A tryptophan on a short helix, flanked by an aspartate and a tyrosine, is the most distinctive residue of this site on an acyl-homoserine-lactone synthase from Betaproteobacteria. The binder is a three-helix miniprotein of 63 residues.

Target sequence: MQEISFEHRIAKRSQLPAADVDAMLRLRARVFHQRLGWDVDVRNGREEDWYDAVDPYYLLMKGGDRQLYGCMRLLPTLGPNMLRDVFPTLLGGRPAPADPFTWEISRFATEFPAPSADAACKQRQQTLRYEAIRAAMRRLIDFADAHGIERYVMVTTPVVQRMLDQLQVPATCYAAPVRFGVDEAVALSVQVGEATRRVLGWSPYHNVPALGSACAAATDVVPCL

Starting binder: MKDYFYKKMKLIQDNPEMRRLLLESKRRYEEIQGLDAEEVVRRAKEIEDEDREAIEEIVRRYI

Folding the sequences together gives this model.
């Protein structure tokens, strides 16, 4: 697998091809409704809410085969957002952030192949998954630099929280996770600072098509993906 | 109580009043972006409070 397999793009909904938005909404339906069992509204195989109608930014994670593997929704806190309106209970009594340097991430979803029964393949799948997430987070840092963002607040799950811990990304909870039905949610804060950049391997050149990835031995894991 | 969050989520997905409220909310936030920092903070709090009351009114009618 060439390191270019992750074509991460962040853009407003209005600036994205309709097919890309459709693929993302279908991925959200598969992840949140079919796999996690969340009681979200799915229509024609798509999961969408009115926060998608306010022209949010989306981060789209595509592979080299143009297959969408993941997404996030980004909304400014100086605007309508889910922490303000839907999930204030996740804030543990603190006010919802509302300032120009804090943005909200919601609808973070990834869709990776089921774990292989073969131990070596399973290990390679996990490595690739974490590398994909690191690459997506480097793109979030690029976006933060372009928009004066100092902090992301996430409406997400304990599964994602544990993944960030495993990636050594500094993230702090606002409060203990809250259960509603079969779903569990938590609000996290991630500072866009030197510690986060370091653990992600961020550099201003991380998006330049890399000479080294054509020479890198680490490109051999694709069959499991 | 147990499904309050789900009913509110469905209203956000389906209810045209909610759609209109969120679009208007966005517009109001965009209008204050050019103000000084103290005024932005004050106006943002006003918008948040007004929207919370409007959302609660919608929720009360349907839940």
């Amino acid at each position: 697998m060439q390191e270019i397999s992750f074509e991460h793009r962040i853009a407003k909904r209005s600036q994205l091809p309709a097919a890309d938005v459709d693929a993302m909404l279908r991925l959200r339906a598969r992840v949140f409704h079919q796999r996690l069992g969340w009681d979200v509204d799915v229509r024609n195989g798509r999961e969408e809410d009115w926060y998608d109608a306010v022209d949010p930014y989306y981060l789209l994670m595509k592979g080299g085969d143009r297959q969408l593997y993941g997404c996030m929704r980004l909304l400014p806190t100086l605007g309508p957002n889910m922490l303000r309106d839907v999930f204030p209970t996740l804030l543990g009594g603190r006010p919802a952030p509302a300032d120009p340097f804090t943005w909200e991430i919601s609808r973070f979803a990834t869709e990776f192949p089921a774990p292989s029964a073969d131990a070596a393949c399973k290990q390679r799948q996990q490595t690739l998954r974490y590398e994909a997430i690191r690459a997506a987070m480097r793109r979030l840092i690029d976006f933060a630099d372009a928009h004066g963002i100092e902090r992301y607040v996430m409406v997400t799950t304990p599964v994602v929280q544990r993944m960030l811990d495993q990636l050594q990304v500094p993230a702090t909870c606002y409060a203990a996770p809250v259960r509603f039905g079969v779903d569990e949610a938590v609000a996290l804060s991630v500072q866009v600072g030197e510690a986060t950049r370091r653990v992600l391997g961020w550099s201003p050149y991380h998006n330049v098509p890399a000479l080294g990835s054509a020479c890198a031995a680490a490109t051999d894991v694709v069959p499991c993906l | 109580m147990k499904d309050y969050f789900y009913k509110k989520m469905k209203l956000i997905q389906d209810n045209p009043e909610m759609r209109r409220l969120l679009l208007e909310s966005k517009r109001r936030y965009e209008e204050i972006q050019g103000l000084d920092a103290e005024e932005v903070v004050r106006r943002a709090k006003e918008i948040e409070d007004e929207d919370r009351e409007a959302i609660e009114e919608i929720v009360r009618r349907y839940i």

All structures here are computed, and each effect comes from comparing predicted interfaces, with nothing measured. At the start, binder helix 1 reaches target W50, V86 and F180, helix 2 crosses target W50, V54 and P80, and helix 3 meets target L78, R84 and D85. Each round makes changes to the binder's parent sequence, the best design so far.

Round 1. Is the A37->E variant predicted to bind the target more weakly than the parent sequence, or more strongly?

Result: More strongly, by prediction. Binder A37, in helix 3, has no consistent contact, whereas glutamate reaches target F101. The longer side chain plausibly extends the interface, although contacts also shift in helix 1, where binder Y6 loses its hydrogen bond to target D183. E37 joins the parent sequence.

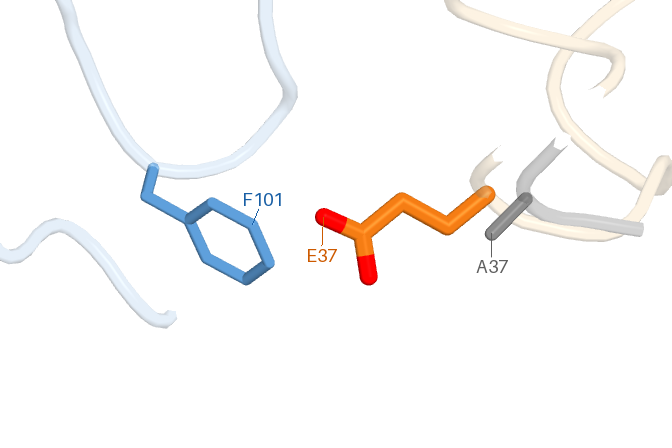
A37->E beside target F101, with the old side chain gray, the new one orange and target residues blue. These views use one predicted model apiece and draw its polar contacts as dashes; the text counts only contacts that most of the models share.

Round 2. Do N15->R, Y29->D and A44->G leave predicted binding better or worse than that of the parent sequence?

Result: Much worse, as computed. In the parent, the backbone of binder loop residue N15 hydrogen-bonds to target W50, and A44 in helix 3 grazes target L78. Binder Y29, in helix 2, lies against target L78, G79 and P80 and hydrogen-bonds to target R84. The variant cannot be placed reliably. A short aspartate would struggle to replace that ring, but the three changes are not separated here.

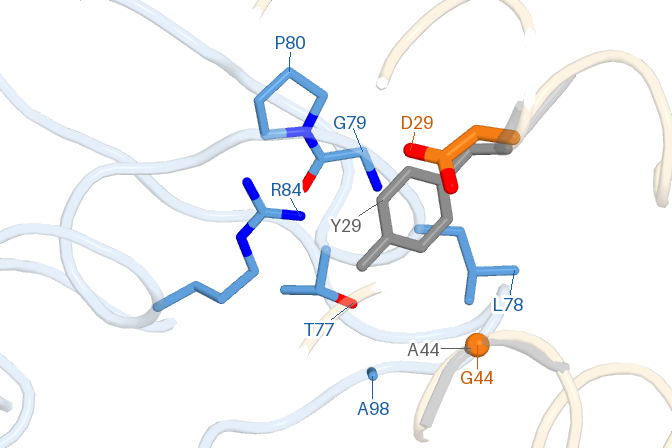
Y29->D and A44->G, laid onto the parent's pose, near target L78, P80 and R84.

Round 3. How does I55->V look for binding?

Result: Very poor; predicted binding deteriorates sharply. Binder I55, in helix 3, rests against target D85, and valine, one carbon shorter, loses that contact. Backbone hydrogen bonds from helix 1 to target W50 and D41 also disappear, suggesting that isoleucine helps seat the whole binder.

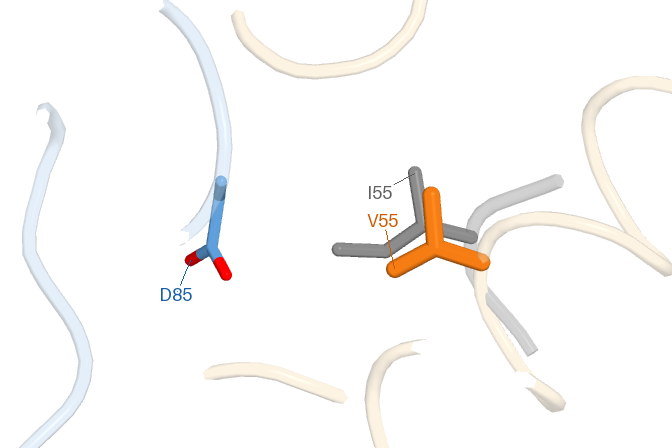
I55->V beside target D85.

Round 4. Would the A44->G variant be preferred over the parent sequence for engaging the target?

Result: No, the parent is expected to bind better. Either residue only brushes target L78, while binder Q13 loses contacts with target V40 and D41. Glycine may loosen helix 3, since it favors helices much less than alanine does.

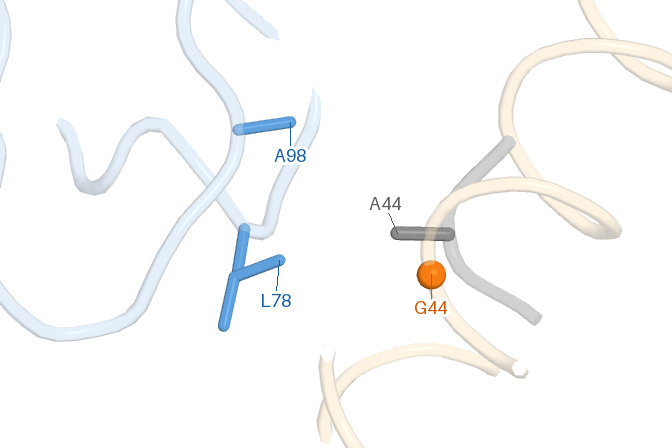
A44->G near target L78 and A98.

Round 5. Is the variant with M9->F, K26->R and Y29->F expected to be a stronger binder?

Result: No, it is predicted to be far weaker. In helix 1, binder M9 touches target V86, and phenylalanine adds target V40, M82, R107 and F180. In helix 2, R26 keeps the lysine's contacts with target V54 and P80. Binder F29, lacking the hydroxyl, loses the hydrogen bond to target R84, along with the P80 contact. That loss or the extra bulk at position 9 could be responsible; a wider contact patch is no guarantee of improvement.

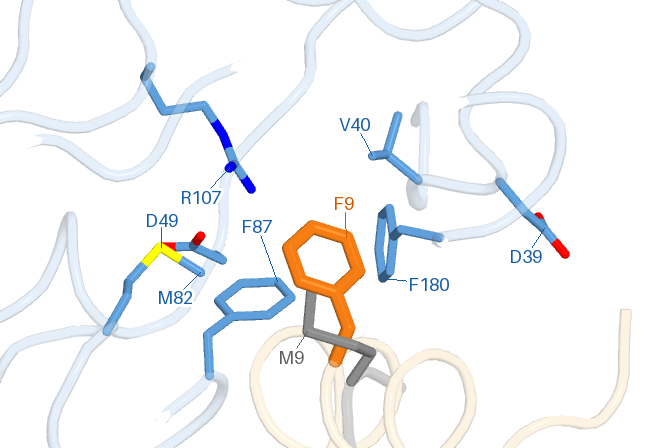
M9->F among target V40, M82, F87, R107 and F180.

Round 6. Is the D3->N variant expected to bind more weakly than the parent sequence, or more strongly?

Result: More weakly, as predicted by the model. Neither residue makes a lasting target contact from this loop at the binder's N-terminus, so the contacts do not explain the outcome. Aspartate may help stabilize the start of helix 1.

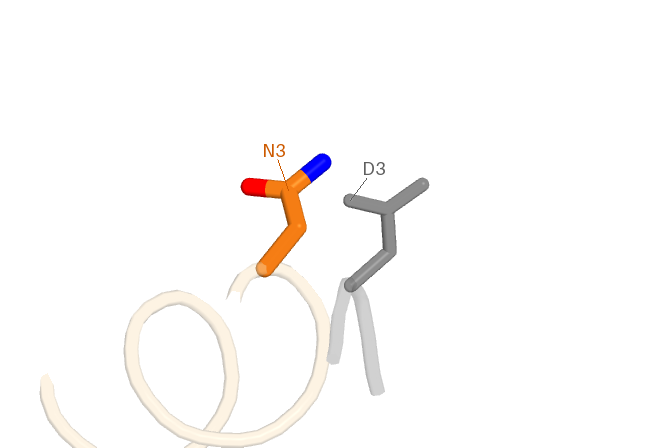
D3->N, with no target residue close enough to be drawn.

Round 7. Does R19->S leave predicted binding better or worse?

Result: Worse, in the model. Binder R19, in helix 2, lies against target W50. Serine still touches the tryptophan, but the backbone hydrogen bond between binder I12 and target W50 is lost. Arginine's long side chain probably covers the ring more fully.

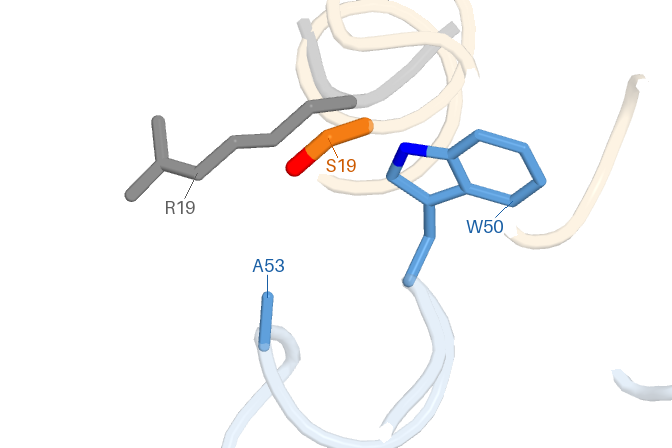
R19->S beside target W50 and A53.

Round 8. How do F5->M, Y29->N and A44->M look for binding?

Result: Very poor, with a large predicted decline. In the parent, binder F5 in helix 1 nestles against target V86, F87 and F180, Y29 covers the target's L78 to P80 loop, and A44 skims its edge. No trustworthy complex emerges for the variant. Removing an aromatic ring from each of two patches is a plausible cause, though no single change can be blamed.

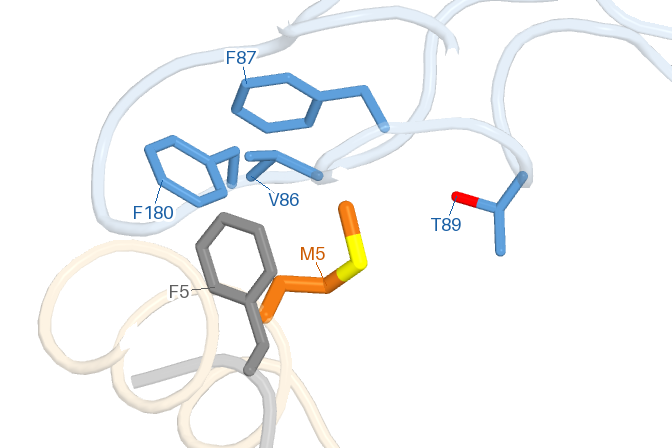
F5->M near target V86, F87, T89 and F180.

Round 9. Would the variant with Q13->N, L22->E and Q33->E be preferred over the parent sequence?

Result: No, the parent is predicted to bind far better. Binder Q13, in helix 1, normally reaches target V40, D41 and D49, L22 in helix 2 touches target W50 and Y51, and loop residue Q33 has no regular partner. The variant's position on the target is uncertain. A shorter side chain at 13 and a charge against the aromatic pair are both suspects.

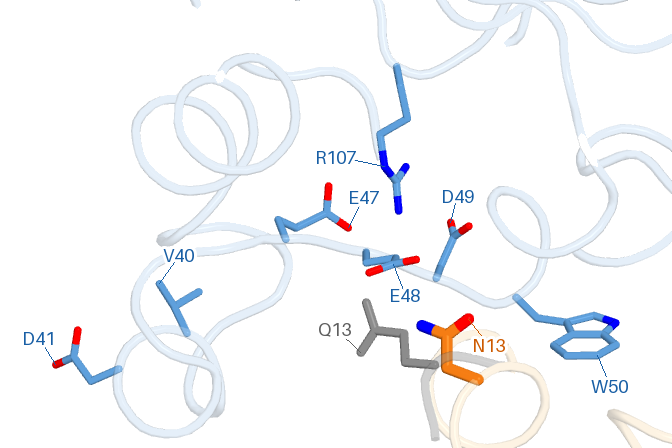
Q13->N near target V40, D41, D49 and W50.

Round 10. Is the Y29->Q variant predicted to be a stronger binder?

Result: No, it is computed to be much weaker. This change alone leaves the binder without a dependable placement. Glutamine can form hydrogen bonds, but has no flat ring to lay over target L78, G79 and P80. Taken with the other substitutions here, this suggests that tyrosine suits the site by both covering the loop and reaching target R84.

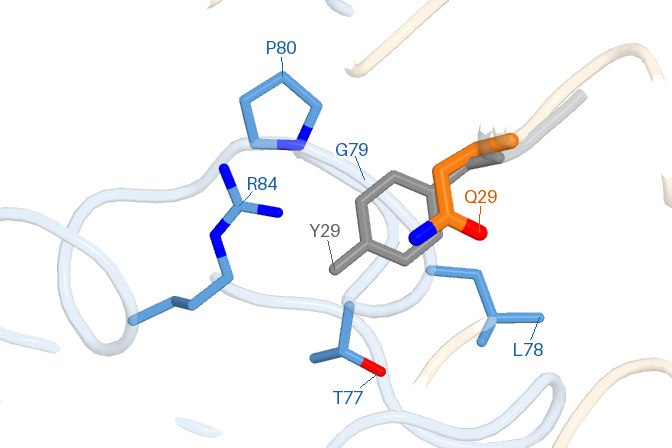
Y29->Q beside target L78, G79, P80 and R84.

Round 11. Is the D51->N variant predicted to bind more weakly than the parent sequence, or more strongly?

Result: Much more weakly, by prediction. Binder D51, in helix 3, sits against target R84 and forms a salt bridge with it. Asparagine is nearly the same size but neutral, and keeps no stable contact, which points to the importance of the charge.

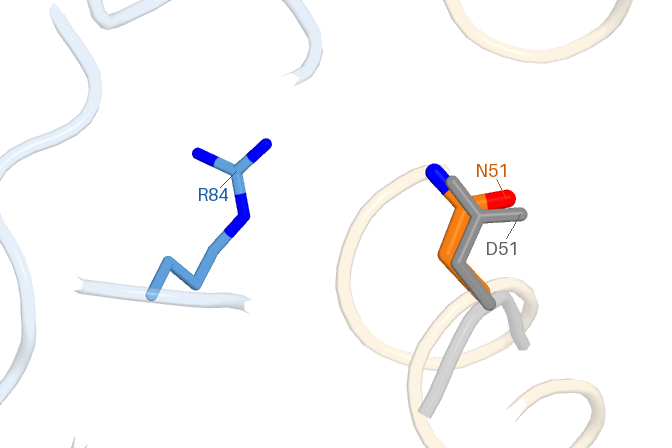
D51->N beside target R84.

Round 12. Does Q33->L leave computed binding better or worse?

Result: Worse, as modelled. Binder Q33, in the loop after helix 2, stays clear of the target, and leucine only just reaches target L78. Meanwhile, binder K8 loses its hydrogen bond to the backbone of target D85. The new side chain seems to gain too little to offset shifts elsewhere.

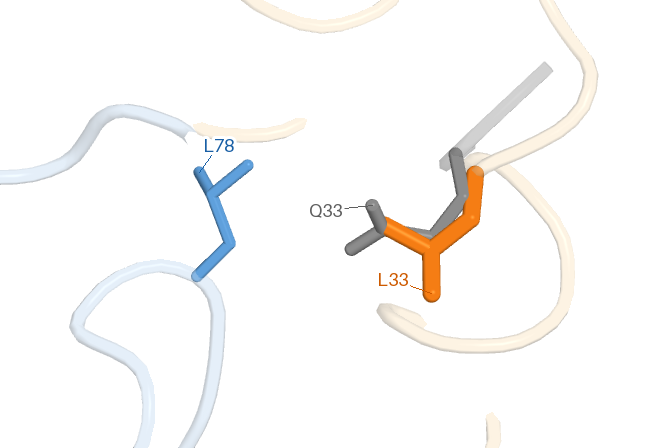
Q33->L near target L78.

Round 13. How do F5->M, E48->Y and D51->E look for binding?

Result: Very poor; expected binding falls steeply. Binder M5 keeps target F87 and F180 but trades V86 for V178. In helix 3, Y48 retains the glutamate's contact with target R84 and adds A96, while E51 keeps the salt bridge but no longer fits closely against the arginine. Binder Y29 loses its hold on target P80 and R84. The group around R84 appears to need the right geometry as well as charge, though the changes cannot be judged individually.

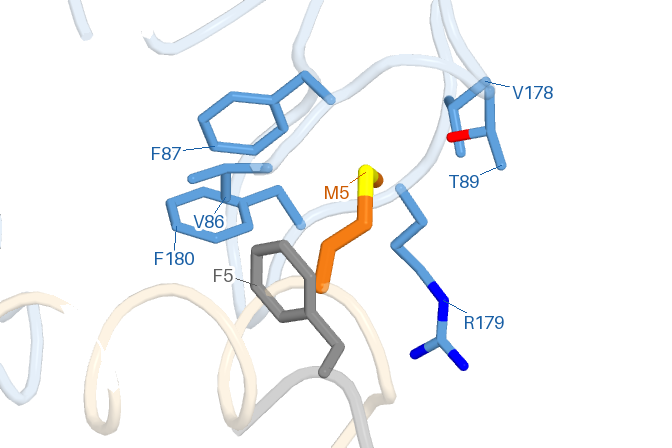
F5->M among target V86, F87, V178 and F180.

Round 14. Would the E37->K variant be preferred over the parent sequence?

Result: No, the parent is predicted to bind better. Lysine fails to keep the contact that binder E37 makes with target F101. Since alanine also misses it, length alone seems insufficient, and the acidic group may help position the side chain.

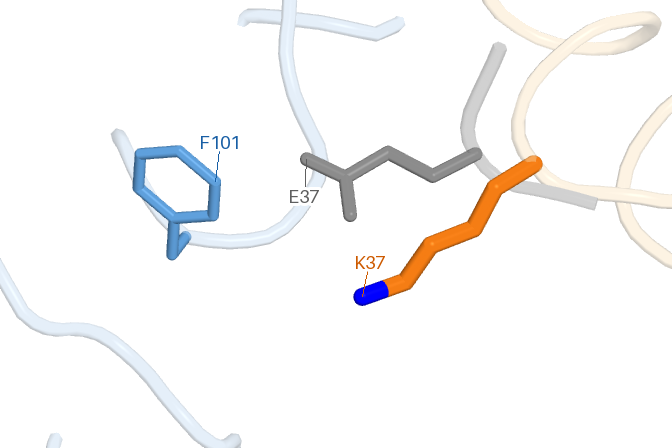
E37->K near target F101.

Round 15. Is the variant with D14->H, V40->T and E53->K expected to be a stronger binder?

Result: Yes, stronger by prediction. Binder D14, at the end of helix 1, forms a salt bridge with target R43 but sits close to the like charge of target D41. Histidine gives up the bridge, settles against target D41 and D49, and hydrogen-bonds through its backbone to target W50. In helix 3, T40 touches target L78 as valine does, and position 53 stays out of contact. Binder M9 also gains target F87 and F180. Relief of charge repulsion is a reasonable explanation, but no variant isolates it. All three changes enter the parent sequence.

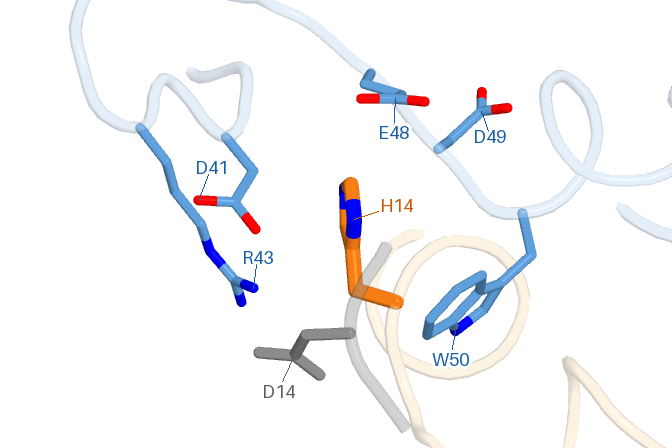
D14->H near target D41, R43, D49 and W50.

Round 16. Is the Q13->D variant expected to bind more weakly than the parent sequence, or more strongly?

Result: More weakly, as computed. In this parent, binder Q13 touches target D49, M82 and V86, hydrogen-bonds to target R107, and shares a backbone hydrogen bond with target W50. Aspartate retains only the D49 contact. It is probably too short for the pocket, and its charge is a poor match for that neighbor.

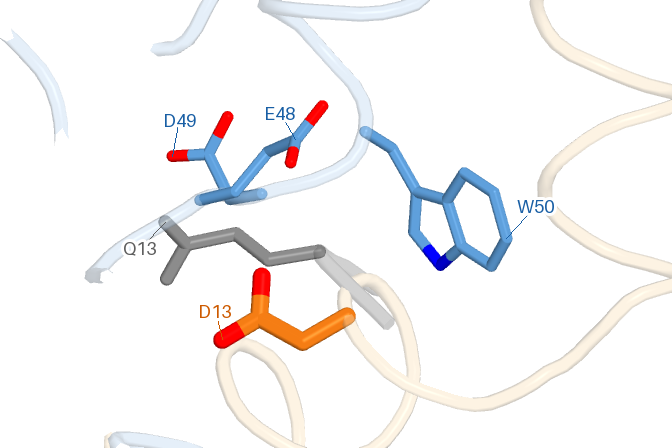
Q13->D near target E48, D49 and W50, with the old binder laid onto the new pose.

Round 17. Do D3->N, Q13->D and A44->G leave predicted binding better or worse?

Result: Far worse, as computed. Binder D13 gives up the glutamine's contacts and sits close to the negative charge of target D49. N3 remains away from the target, and G44 loses alanine's faint contact with target L78. Each change is unfavorable alone in an earlier round, so their costs may accumulate.

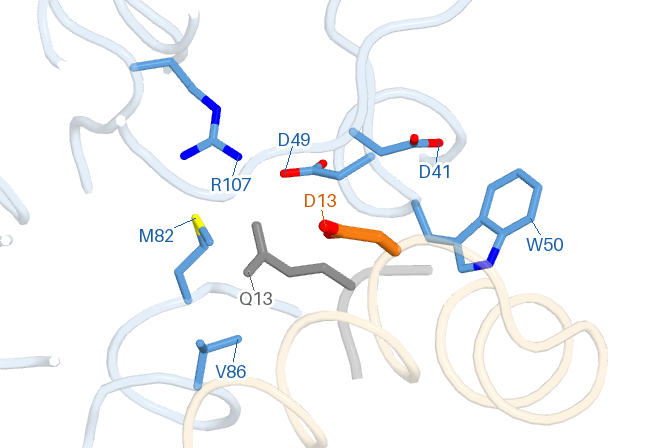
Q13->D among target D49, W50, M82, V86 and R107.

Round 18. How do D3->E, K26->E and Y29->M look for binding?

Result: Very poor; modelled binding drops substantially. Binder position 3 still makes no contact. E26 stays against target V54 and P80, but cannot donate lysine's hydrogen bond to the V54 backbone. Binder M29 keeps target L78 and G79 while losing P80 and the hydrogen bond to R84. Helix 2 thus loses polar anchors at both positions, and either could matter.

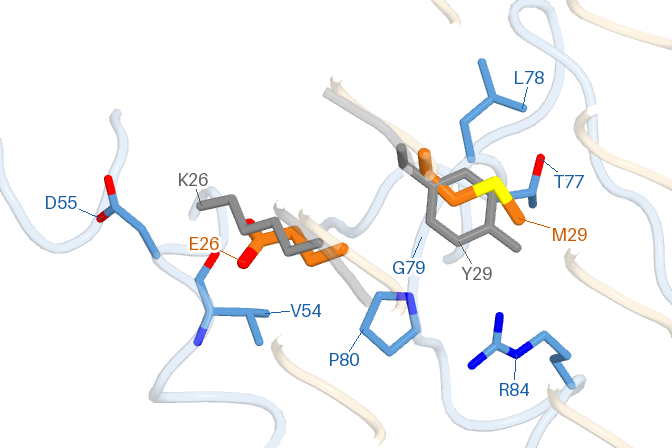
Y29->M and K26->E near target V54, L78, P80 and R84.

The best design overall comes from round 15 and carries A37->E, D14->H, V40->T and E53->K. It has a confidently modelled interface and is predicted to bind better than the starting binder.

Final binder: MKDYFYKKMKLIQHNPEMRRLLLESKRRYEEIQGLDEEETVRRAKEIEDEDRKAIEEIVRRYI

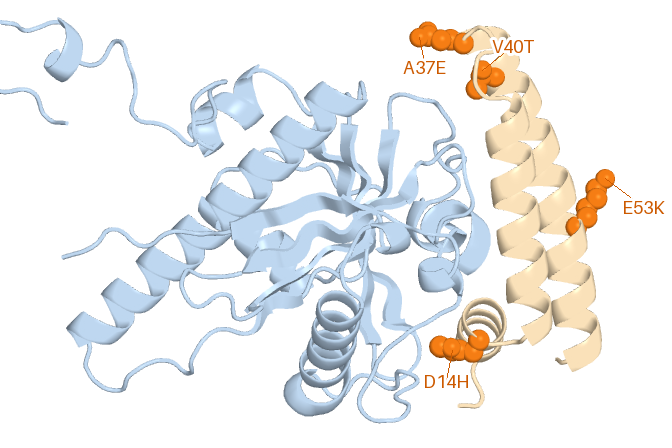
The final complex, with the target pale blue, the binder pale orange and side chains that differ from the start as orange spheres.

The predictions favor a binder that surrounds target R84 and covers the neighboring loop. That calls for tyrosine at binder position 29, offering both ring and hydroxyl, and aspartate at 51 for the salt bridge. Isoleucine at 55 supports the contact with target D85, and glutamate at 37 reaches target F101.

Around target W50, the predictions favor binder R19 against the ring and Q13 reaching toward target M82 and R107. Binder H14 suits the acidic D41 and D49 patch, although it is tested only alongside T40 and K53. The best design also keeps nonpolar binder F5, M9 and L22 and the hydrogen bond from K26, with less certain evidence because these change only in combinations.

The things to avoid, by these predictions, are replacing binder Y29, neutralizing D51, shortening I55 or R19, and placing aspartate at 13. Glycine at 44, leucine at 33, lysine at 37 and asparagine at 3 are also disfavored, so even positions with little or no target contact deserve care.